Shaping an antibody against the ribosomal silencing factor RsfS

How does an antibody cover a surface where aromatic rings lie beside charged carboxylates? This site on RsfS, from Gammaproteobacteria, poses that problem. Its phenylalanines and tryptophans are readily buried, but its glutamates are costly to strip of water.

The target sequence: MTELILDVQNILEENKAENISVLDVKDKSSVTDFMMIASGRSTRHIQAIADNLIDKLKKSKIKPIGIEGYNQSEWILIDYGDVLVHVMHPTAREFFSLEKLWDENLNPEVSSN

The starting antibody Fv: VH: QVQLVQSGAEVKKPGSSVKVSCKASGGISIKSAFSWVRQAPGQGLEWMGWILPKLGIPNYAQKFQGRVIITADESSNTAYMELNSLKSEDTAVYYCAKITPLLDKDDDDDITIVLHIWGQGTMVTVSS VL: DIVLTQTPLSLPVSLGDQASISCRSSQSLLDSNGNNNLHWYLQKPGQSPKLLIYKASNRDSGVPDRFSGSGSGTDFTLKISRVEAEDLGVYFCSQLEGGDQFTFGAGTKLELK

A model of the two together, with the target as the first chain:
């Protein structure tokens, strides 16, 4: 699992994705164990990041379970099971604030206790 | 093509709770987001909170924190808003609305987020 | 908190009149990308709100050319060049600050004299 996160992070960096965050949601979400969030400069850049990520992991025989948002590309979500990768336009990222959404101090609904 | 269909009108006593449903007929994706907004008779619009149904965690307006519960059932494509400890001032029409990113036709780097598709509204009347 | 103040609260018109509705924000709605994040909705009697104008001046799909929006920073205007019967109802300005606060003006009722 740590290897997949590192591979994704390296590919995101190689494709000039910005502000890469890794959120451990293992005890907070039933959807996935980790959310990786990164920004692209434009919808074209976001789409290119997603394309290159999918292509490079495919060469390692790692395929996504699902992909959403590819057509508009303001927020592309790539599901690798235990890792959910978000490639987002900065405006959408700021609006939805996924990092704050999972912060127990700001959102009591996320309490693991 | 997405339609939001809400549950029917309700009459409630003070101190009780109400739960309003909002079904998305076009289905829900992981990034689908829905907001709840209310309108007291003859008054303006007041935001209550939003949820990403498939990611599971709502974001509440500060004034409703602790009194509102926003949930979703992904299998039925339905979001819910429950308001507790009802008072007469909670008499209002309650709307669900989809949070939608709009892309600028002339600049695909420029995105605006709005409430675009609205349900028909649910009248909740709180009276003794 | 951002407060939106609309004037007038009631605007009686005859069909064919030009109408003008003002919205003033307590804080600038101009973002770092040069966008004014103010939106206009129409609520017809017995109906839910419908988006008319986004980012101060952009008409939503299907909105007639007689509707135009203008303004910047804190002062915004919605104009209707020739009022038609289908335009009657309550007009709201709105803003959605970072997903944490959505605020709305009190509304302007456009009604027949």
């Amino acid at each position: 699992m740590t290897e997949l996160i590192l591979d994704v992070q390296n590919i995101l960096e190689e494709n000039k994705a910005e502000n890469i965050s890794v959120l451990d949601v293992k005890d907070k979400s039933s959807v996935t164990d980790f959310m990786m969030i990164a920004s692209g400069r434009s919808t074209r850049h976001i789409q290119a990041i997603a394309d290159n990520l999918i292509d490079k992991l495919k060469k390692s025989k790692i395929k996504p379970i699902g992909i959403e948002g590819y057509n508009q590309s303001e927020w592309i979500l790539i599901d690798y099971g235990d890792v959910l990768v978000h490639v987002m336009h900065p405006t959408a990222r700021e609006f939805f604030s996924l990092e704050k959404l999972w912060d127990e101090n700001l959102n009591p609904e996320v309490s693991s206790n | 093509q997405v339609q939001l269909v809400q549950s029917g009108a309700e009459v409630k006593k003070p101190g009780s709770s109400v739960k309003v449903s909002c079904k998305a007929s076009g289905g829900i994706s992981i990034k689908s987001a829905f907001s709840w907004v209310r309108q007291a008779p003859g008054q303006g619009l007041e935001w209550m909170g939003w949820i990403l149904p498939k990611l599971g965690i709502p974001n509440y307006a500060q004034k409703f924190q602790g009194r509102v519960i926003i949930t979703a059932d992904e299998s039925s494509n339905t979001a819910y808003m429950e308001l507790n400890s009802l008072k007469s001032e909670d008499t209002a029409v309650y709307y669900c609305a989809k949070i939608t990113p709009l892309l600028d036709k002339d600049d695909d780097d420029d995105i605006t987020i709005v409430l675009h598709i609205w349900g028909q509204g649910t009248m909740v009347t709180v009276s003794s | 908190d951002i407060v939106l103040t609309q004037t007038p609260l009631s605007l009686p018109v005859s069909l064919g009149d030009q109408a003008s509705i003002s919205c003033r924000s307590s804080q600038s709605l101009l973002d770092s990308n040069g966008n004014n994040n103010l939106h206009w909705y129409l609520q017809k009697p017995g109906q839910s709100p419908k988006l008319l104008i986004y980012k101060a001046s952009n008409r939503d799909s299907g909105v007639p050319d007689r509707f135009s929006g203008s303004g910047s920073g804190t002062d915004f205007t919605l104009k209707i060049s020739r009022v038609e019967a289908e335009d009657l109802g309550v007009y709201f300005c709105s803003q959605l600050e970072g997903g944490d606060q959505f605020t709305f003006g009190a509304g302007t009722k456009l009604e027949l004299k």

All structures and changes in binding described here are computed predictions, not observations. Antibody residues carry H: or L: for the heavy or light chain, target residues have no prefix, and numbering is sequential along each chain.

At the start, CDR-H1 lies against Glu68, Glu74 and Trp75, and CDR-H2 covers Phe96, Leu101 and Trp102. CDR-H3 reaches Glu74 and His89 and shares Phe95 with CDR-L3. Each mutant is made from, and compared with, the best design so far: the incumbent.

1. What does H:I99F/H:I113L do beside Phe95? It scores far below the starting design. H:Ile99 touches both Phe95 and Phe96, whereas phenylalanine keeps only Phe95. H:Leu113 adds Ala92 and Phe96, and H:Ser29 loses its hydrogen bond to Glu68. Both substitutions preserve hydrophobic character, so shape may be the difficulty.

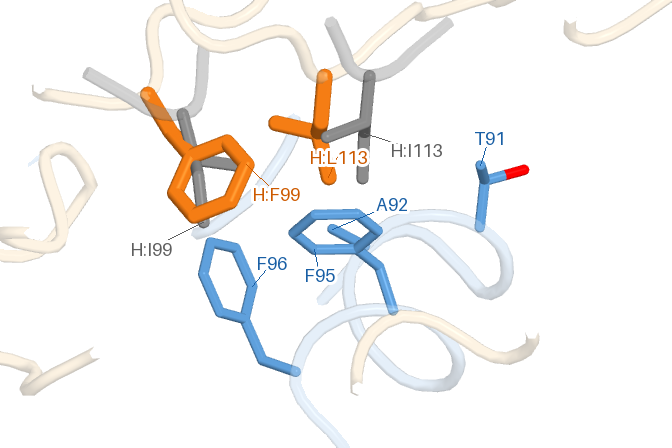
H:I99F/H:I113L near Ala92, Phe95 and Phe96, with old side chains gray, new ones orange and target residues blue. The close-ups each come from a single predicted structure, whose polar contacts are dashed; the text follows the consensus of the predictions, so the two can differ.

2. How does the conservative pair H:W50Y/H:D109E fare? This mutant scores below the incumbent. Tyrosine still meets Phe96, and glutamate retains both the Ser42 contact and the bond from its own backbone to His89. Salt bridges appear at Glu68 and Lys100 while the H:Ser29 hydrogen bond goes. The contacts do not clearly explain the decline.

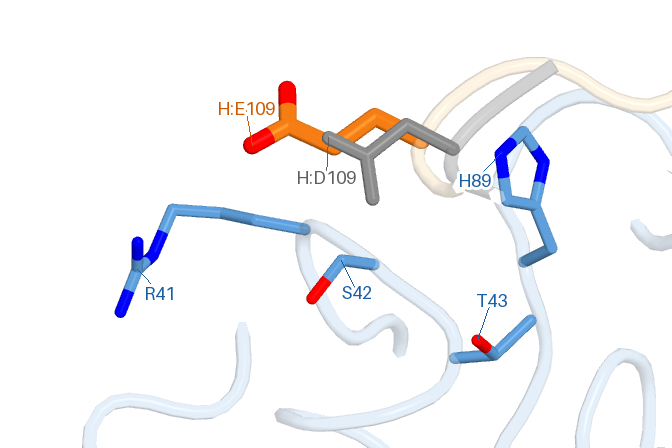
H:D109E beside Ser42, Thr43 and His89.

3. What follows from redistributing charge with H:K31S/H:I57R/L:D100Q? The result scores above the starting design and becomes the incumbent. H:Arg57 keeps isoleucine's contacts with Leu101 and Trp102 and adds hydrogen bonds to the backbones of Leu101 and Asn107. H:Ser31 trades a salt bridge with Glu74 for a hydrogen bond, and L:Gln100 only grazes the target. At Glu68, a salt bridge from H:Lys54 replaces bonds from CDR-H1. Arginine's nonpolar stem and polar tip plausibly suit its site, though the three substitutions share the result.

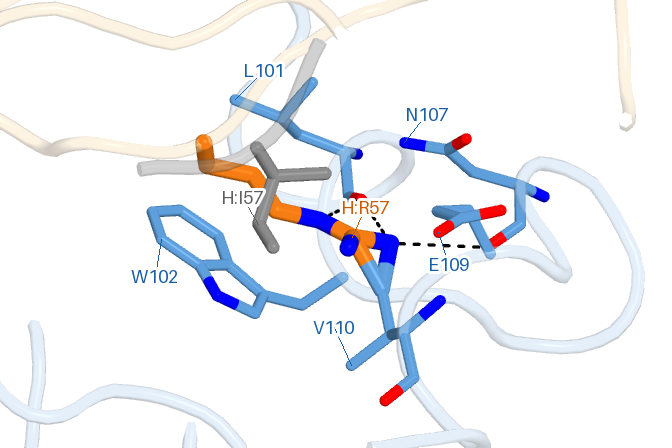
H:I57R among Leu101, Trp102, Asn107 and Glu109.

4. Is there room for the added bulk of H:I30Y/H:S31M/L:G99M? The mutant scores far below the incumbent. Tyrosine meets Glu68, Trp75 and Leu77, just as isoleucine does, and L:Met99 reaches Phe95 and Phe96. But H:Met31 rests against Glu74 without serine's hydrogen bond, and the H:Lys54 salt bridge disappears. Covering carboxylates while removing their partners may outweigh the extra packing.

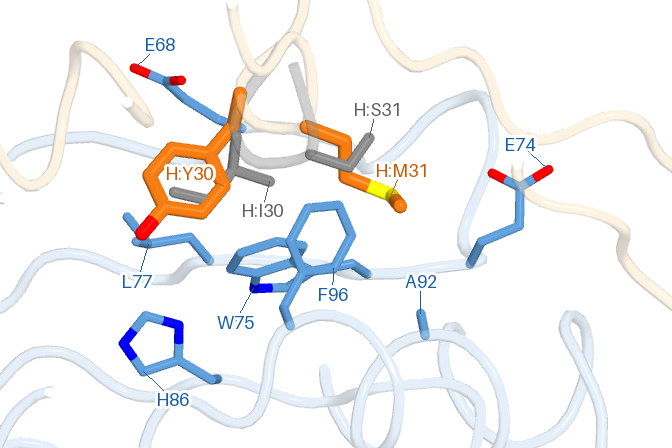
H:I30Y/H:S31M beside Glu68, Glu74, Trp75 and Leu77.

5. How does CDR-H2 respond to H:L55Y/H:P58E? It scores about level with the incumbent, which stays. Compared with leucine, H:Tyr55 gives up Trp75 but gains Met35, Leu101 and a hydrogen bond to His86. H:Glu58 loses the bond between proline's backbone and Asn107. H:Arg57 leaves Trp102 and exchanges its bond to the Leu101 backbone for bonds to those of Phe96 and Ser97. Gains and losses appear to cancel.

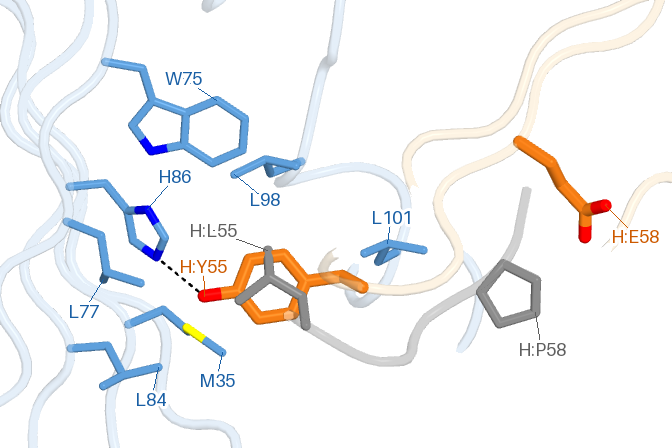
H:L55Y/H:P58E with Met35, Trp75, His86 and Leu98.

6. What comes of H:I30F/H:R57I/H:I111H? This combination scores far below the incumbent. H:Phe30 keeps the same neighbors. H:Ile57 still touches Leu101 and Trp102 but cannot supply arginine's hydrogen bonds. H:His111 bonds to His89 while leaving Ala92, and H:Ser31 loses its bond to Glu74. The lost polar contacts may matter, but no single substitution can be blamed.

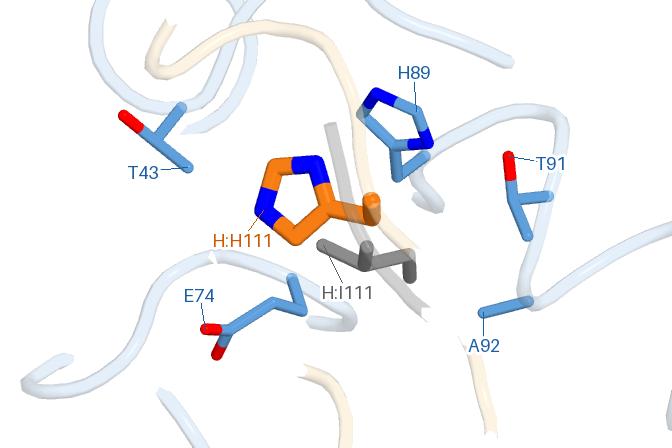
H:I111H near Glu74, His89, Thr91 and Ala92.

7. Where do the nonpolar substitutions H:R57F/H:I111L/L:G99L lead? They score below the incumbent. Of arginine's partners, H:Phe57 retains only Trp102. H:Leu111 preserves isoleucine's contacts, and L:Leu99 settles against Phe95 and Phe96, where glycine offers almost nothing. That added coverage seems insufficient to repay the losses in CDR-H2.

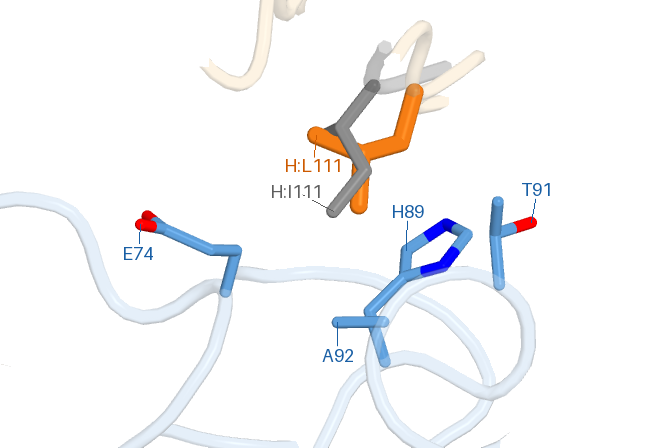
H:I111L against Glu74, His89, Thr91 and Ala92.

8. What if hydrophobic side chains change shape, as in H:I30L/H:W50L/H:I113M? The mutant scores far below the incumbent. H:Leu30 keeps its neighbors, and H:Met113 exchanges Thr91 for Phe96. H:Trp50 lies against Phe96, but the smaller leucine finds no lasting contact, and H:Leu55 parts from Leu98. Losing the aromatic pairing is a plausible contributor.

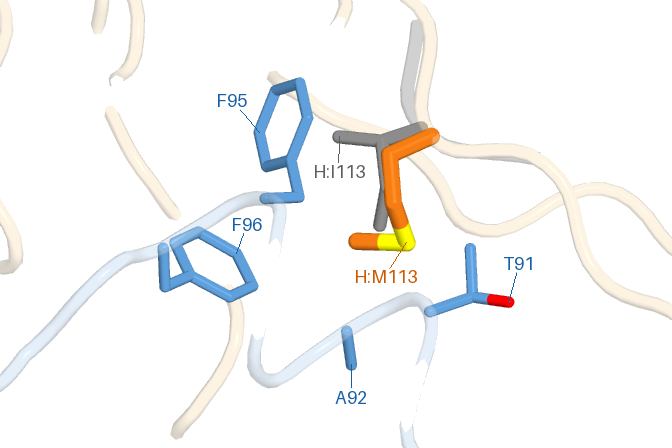
H:I113M beside Thr91, Ala92, Phe95 and Phe96.

9. How does the site receive H:L52I/H:D109H/H:I111N? This one scores below the incumbent. H:Ile52 still meets Trp75 and Phe96. H:Asp109 touches Ser42 and hydrogen-bonds to Thr43 and His89, all of which histidine loses. H:Asn111 gains a bond to His89 but releases Glu74 and Ala92. This stretch of CDR-H3 probably sits less snugly as a result.

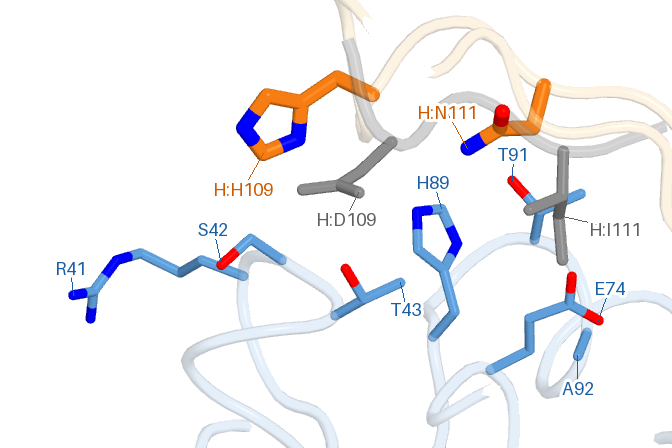
H:D109H/H:I111N with Ser42, Thr43, His89 and Thr91.

10. What happens when H:I30K/H:R57W moves a positive charge between loops? The pair scores below the incumbent. H:Lys30 touches Glu68 without forming a salt bridge and loses isoleucine's hold on Trp75 and Leu77. H:Trp57 meets Met35 and Leu101 but lacks arginine's hydrogen bonds and Trp102 contact. Polar links to Glu68 and Glu74 also vanish, so both packing and polar pairing may suffer.

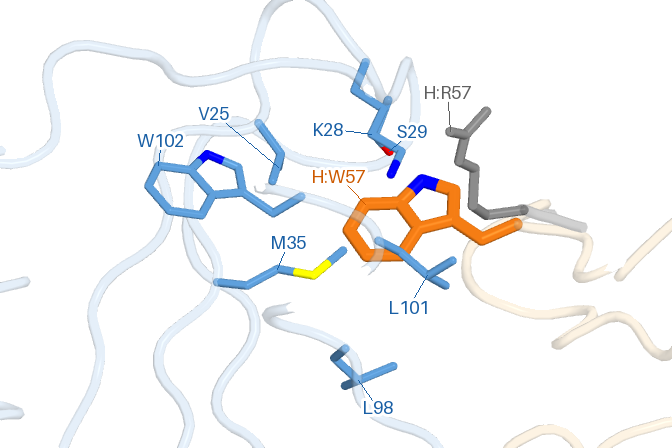
H:R57W near Met35, Leu98, Leu101 and Trp102.

11. Does H:P58S/H:I99L/H:I111Y shift the balance? It scores below the incumbent. H:Ser58 loses the backbone bond to Asn107, while H:Leu99 and H:Tyr111 keep the partners of the isoleucines they replace. Proline's rigidity may help position CDR-H2, but such similar contacts leave the cause uncertain.

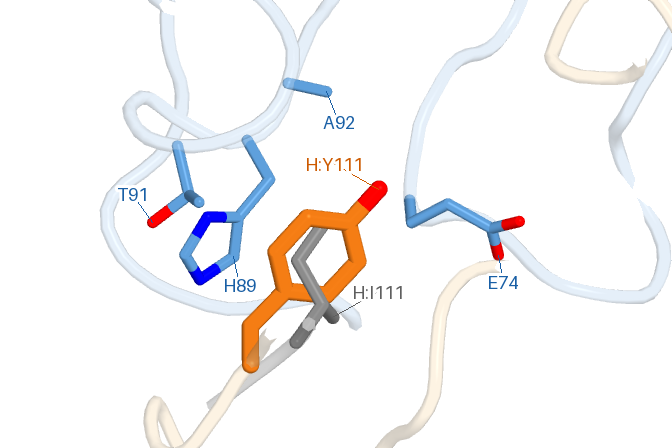
H:I111Y alongside Glu74, His89, Thr91 and Ala92.

12. And if lysine returns, in H:S31K/H:I113V/L:N37V? The mutant scores below the incumbent. H:Lys31 restores the salt bridge to Glu74 but leaves Trp75, and H:Lys54 loses its bridge to Glu68. The shorter H:Val113 keeps Phe95 but no longer reaches Thr91 or Ala92. Neither L:Asn37 nor its replacement engages the target. The design apparently swaps salt bridges while surrendering useful packing.

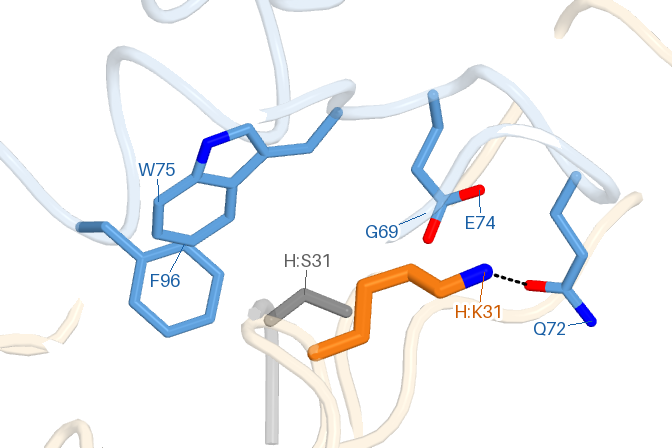
H:S31K near Gly69, Glu74 and Trp75.

13. What do the rings of H:I30Y/L:Q100H bring? Together they score below the incumbent. H:Tyr30 gains Val31 and bonds through its backbone to Glu68, but loses Trp75. L:His100 lacks even glutamine's glancing contact. Hydrogen bonds from H:Ser31 to Glu74 and from H:Arg57 to Leu101 also go, suggesting that the heavy-chain loops settle differently.

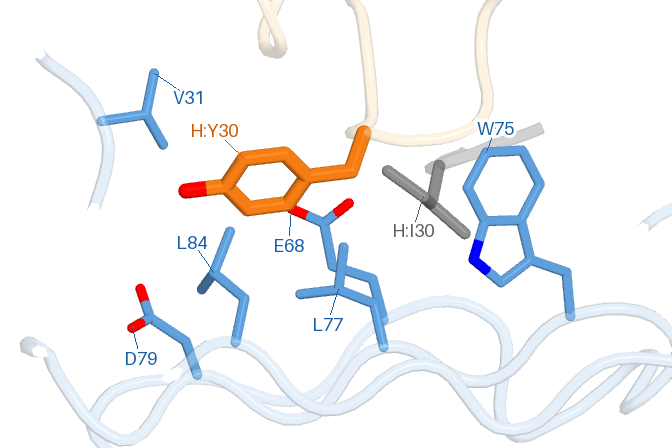
H:I30Y among Val31, Glu68, Trp75 and Leu77.

14. How does CDR-H3 take to H:P101L/H:L103R? This mutant scores above the incumbent and replaces it. H:Leu101 touches Glu74, as proline does. H:Leu103 has no stable partner in the incumbent, whereas arginine forms a salt bridge with Glu74 and a hydrogen bond to the Gln72 backbone. H:Ser31 loses its own bond to Glu74. The new charge pairing probably helps, although the two substitutions are not tested apart.

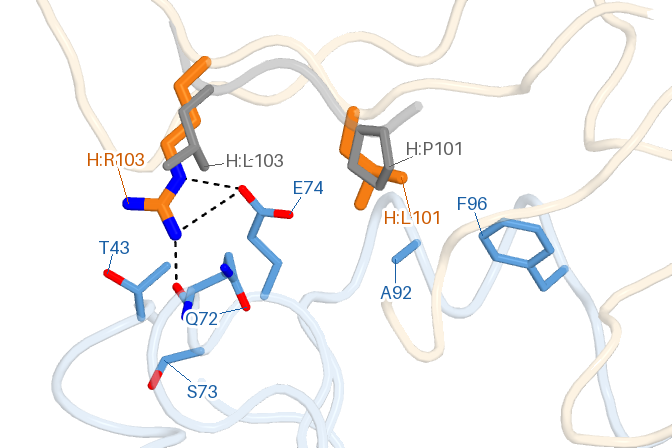
H:P101L/H:L103R beside Gln72, Ser73 and Glu74.

The best design overall carries H:K31S/H:I57R/H:P101L/H:L103R/L:D100Q, from mutants 3 and 14. It scores above the start, and its interface is predicted with confidence.

Its sequence: VH: QVQLVQSGAEVKKPGSSVKVSCKASGGISISSAFSWVRQAPGQGLEWMGWILPKLGRPNYAQKFQGRVIITADESSNTAYMELNSLKSEDTAVYYCAKITLLRDKDDDDDITIVLHIWGQGTMVTVSS VL: DIVLTQTPLSLPVSLGDQASISCRSSQSLLDSNGNNNLHWYLQKPGQSPKLLIYKASNRDSGVPDRFSGSGSGTDFTLKISRVEAEDLGVYFCSQLEGGQQFTFGAGTKLELK

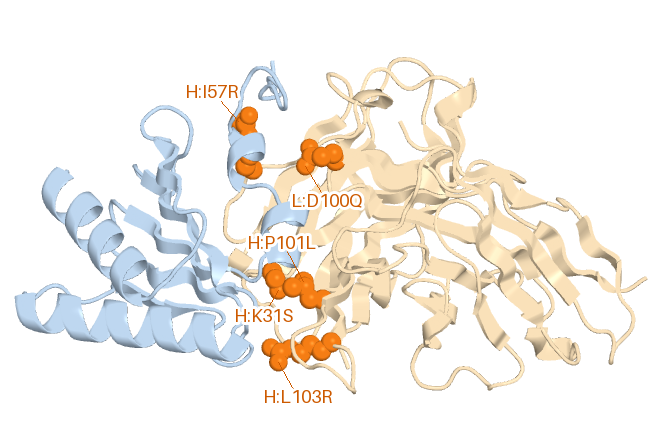
The final complex, with the target pale blue, the antibody pale orange and side chains that differ from the start as orange spheres.

So what does RsfS want from a binder? The predictions favor a closely fitted hydrophobic center. H:Ile30 covers Trp75 and Leu77, H:Trp50 and H:Leu52 meet Phe96, and H:Ile99, H:Ile113, L:Leu96 and L:Phe102 surround Phe95. Nearby, H:Ile111 lies against Glu74 and His89.

Around that center, they favor polar side chains with specific partners. H:Arg57 bonds to the Leu101 and Asn107 backbones and, in the final model, pairs with Glu109. H:Arg103 pairs with Glu74, H:Lys54 pairs with Glu68, and H:Asp109 bonds to Thr43. A small serine at H:31 accompanies both improvements.

They disfavor every tested combination that replaces H:Arg57, H:Trp50, H:Asp109 or the isoleucines at H:30, H:99, H:111 and H:113, as well as those that enlarge L:Gly99. Because these substitutions always come with others, each caution is an inference. On the whole, the predictions favor keeping the center's shape, avoiding extra bulk there, and reaching the surrounding glutamates and backbone carbonyls with long, positively charged side chains.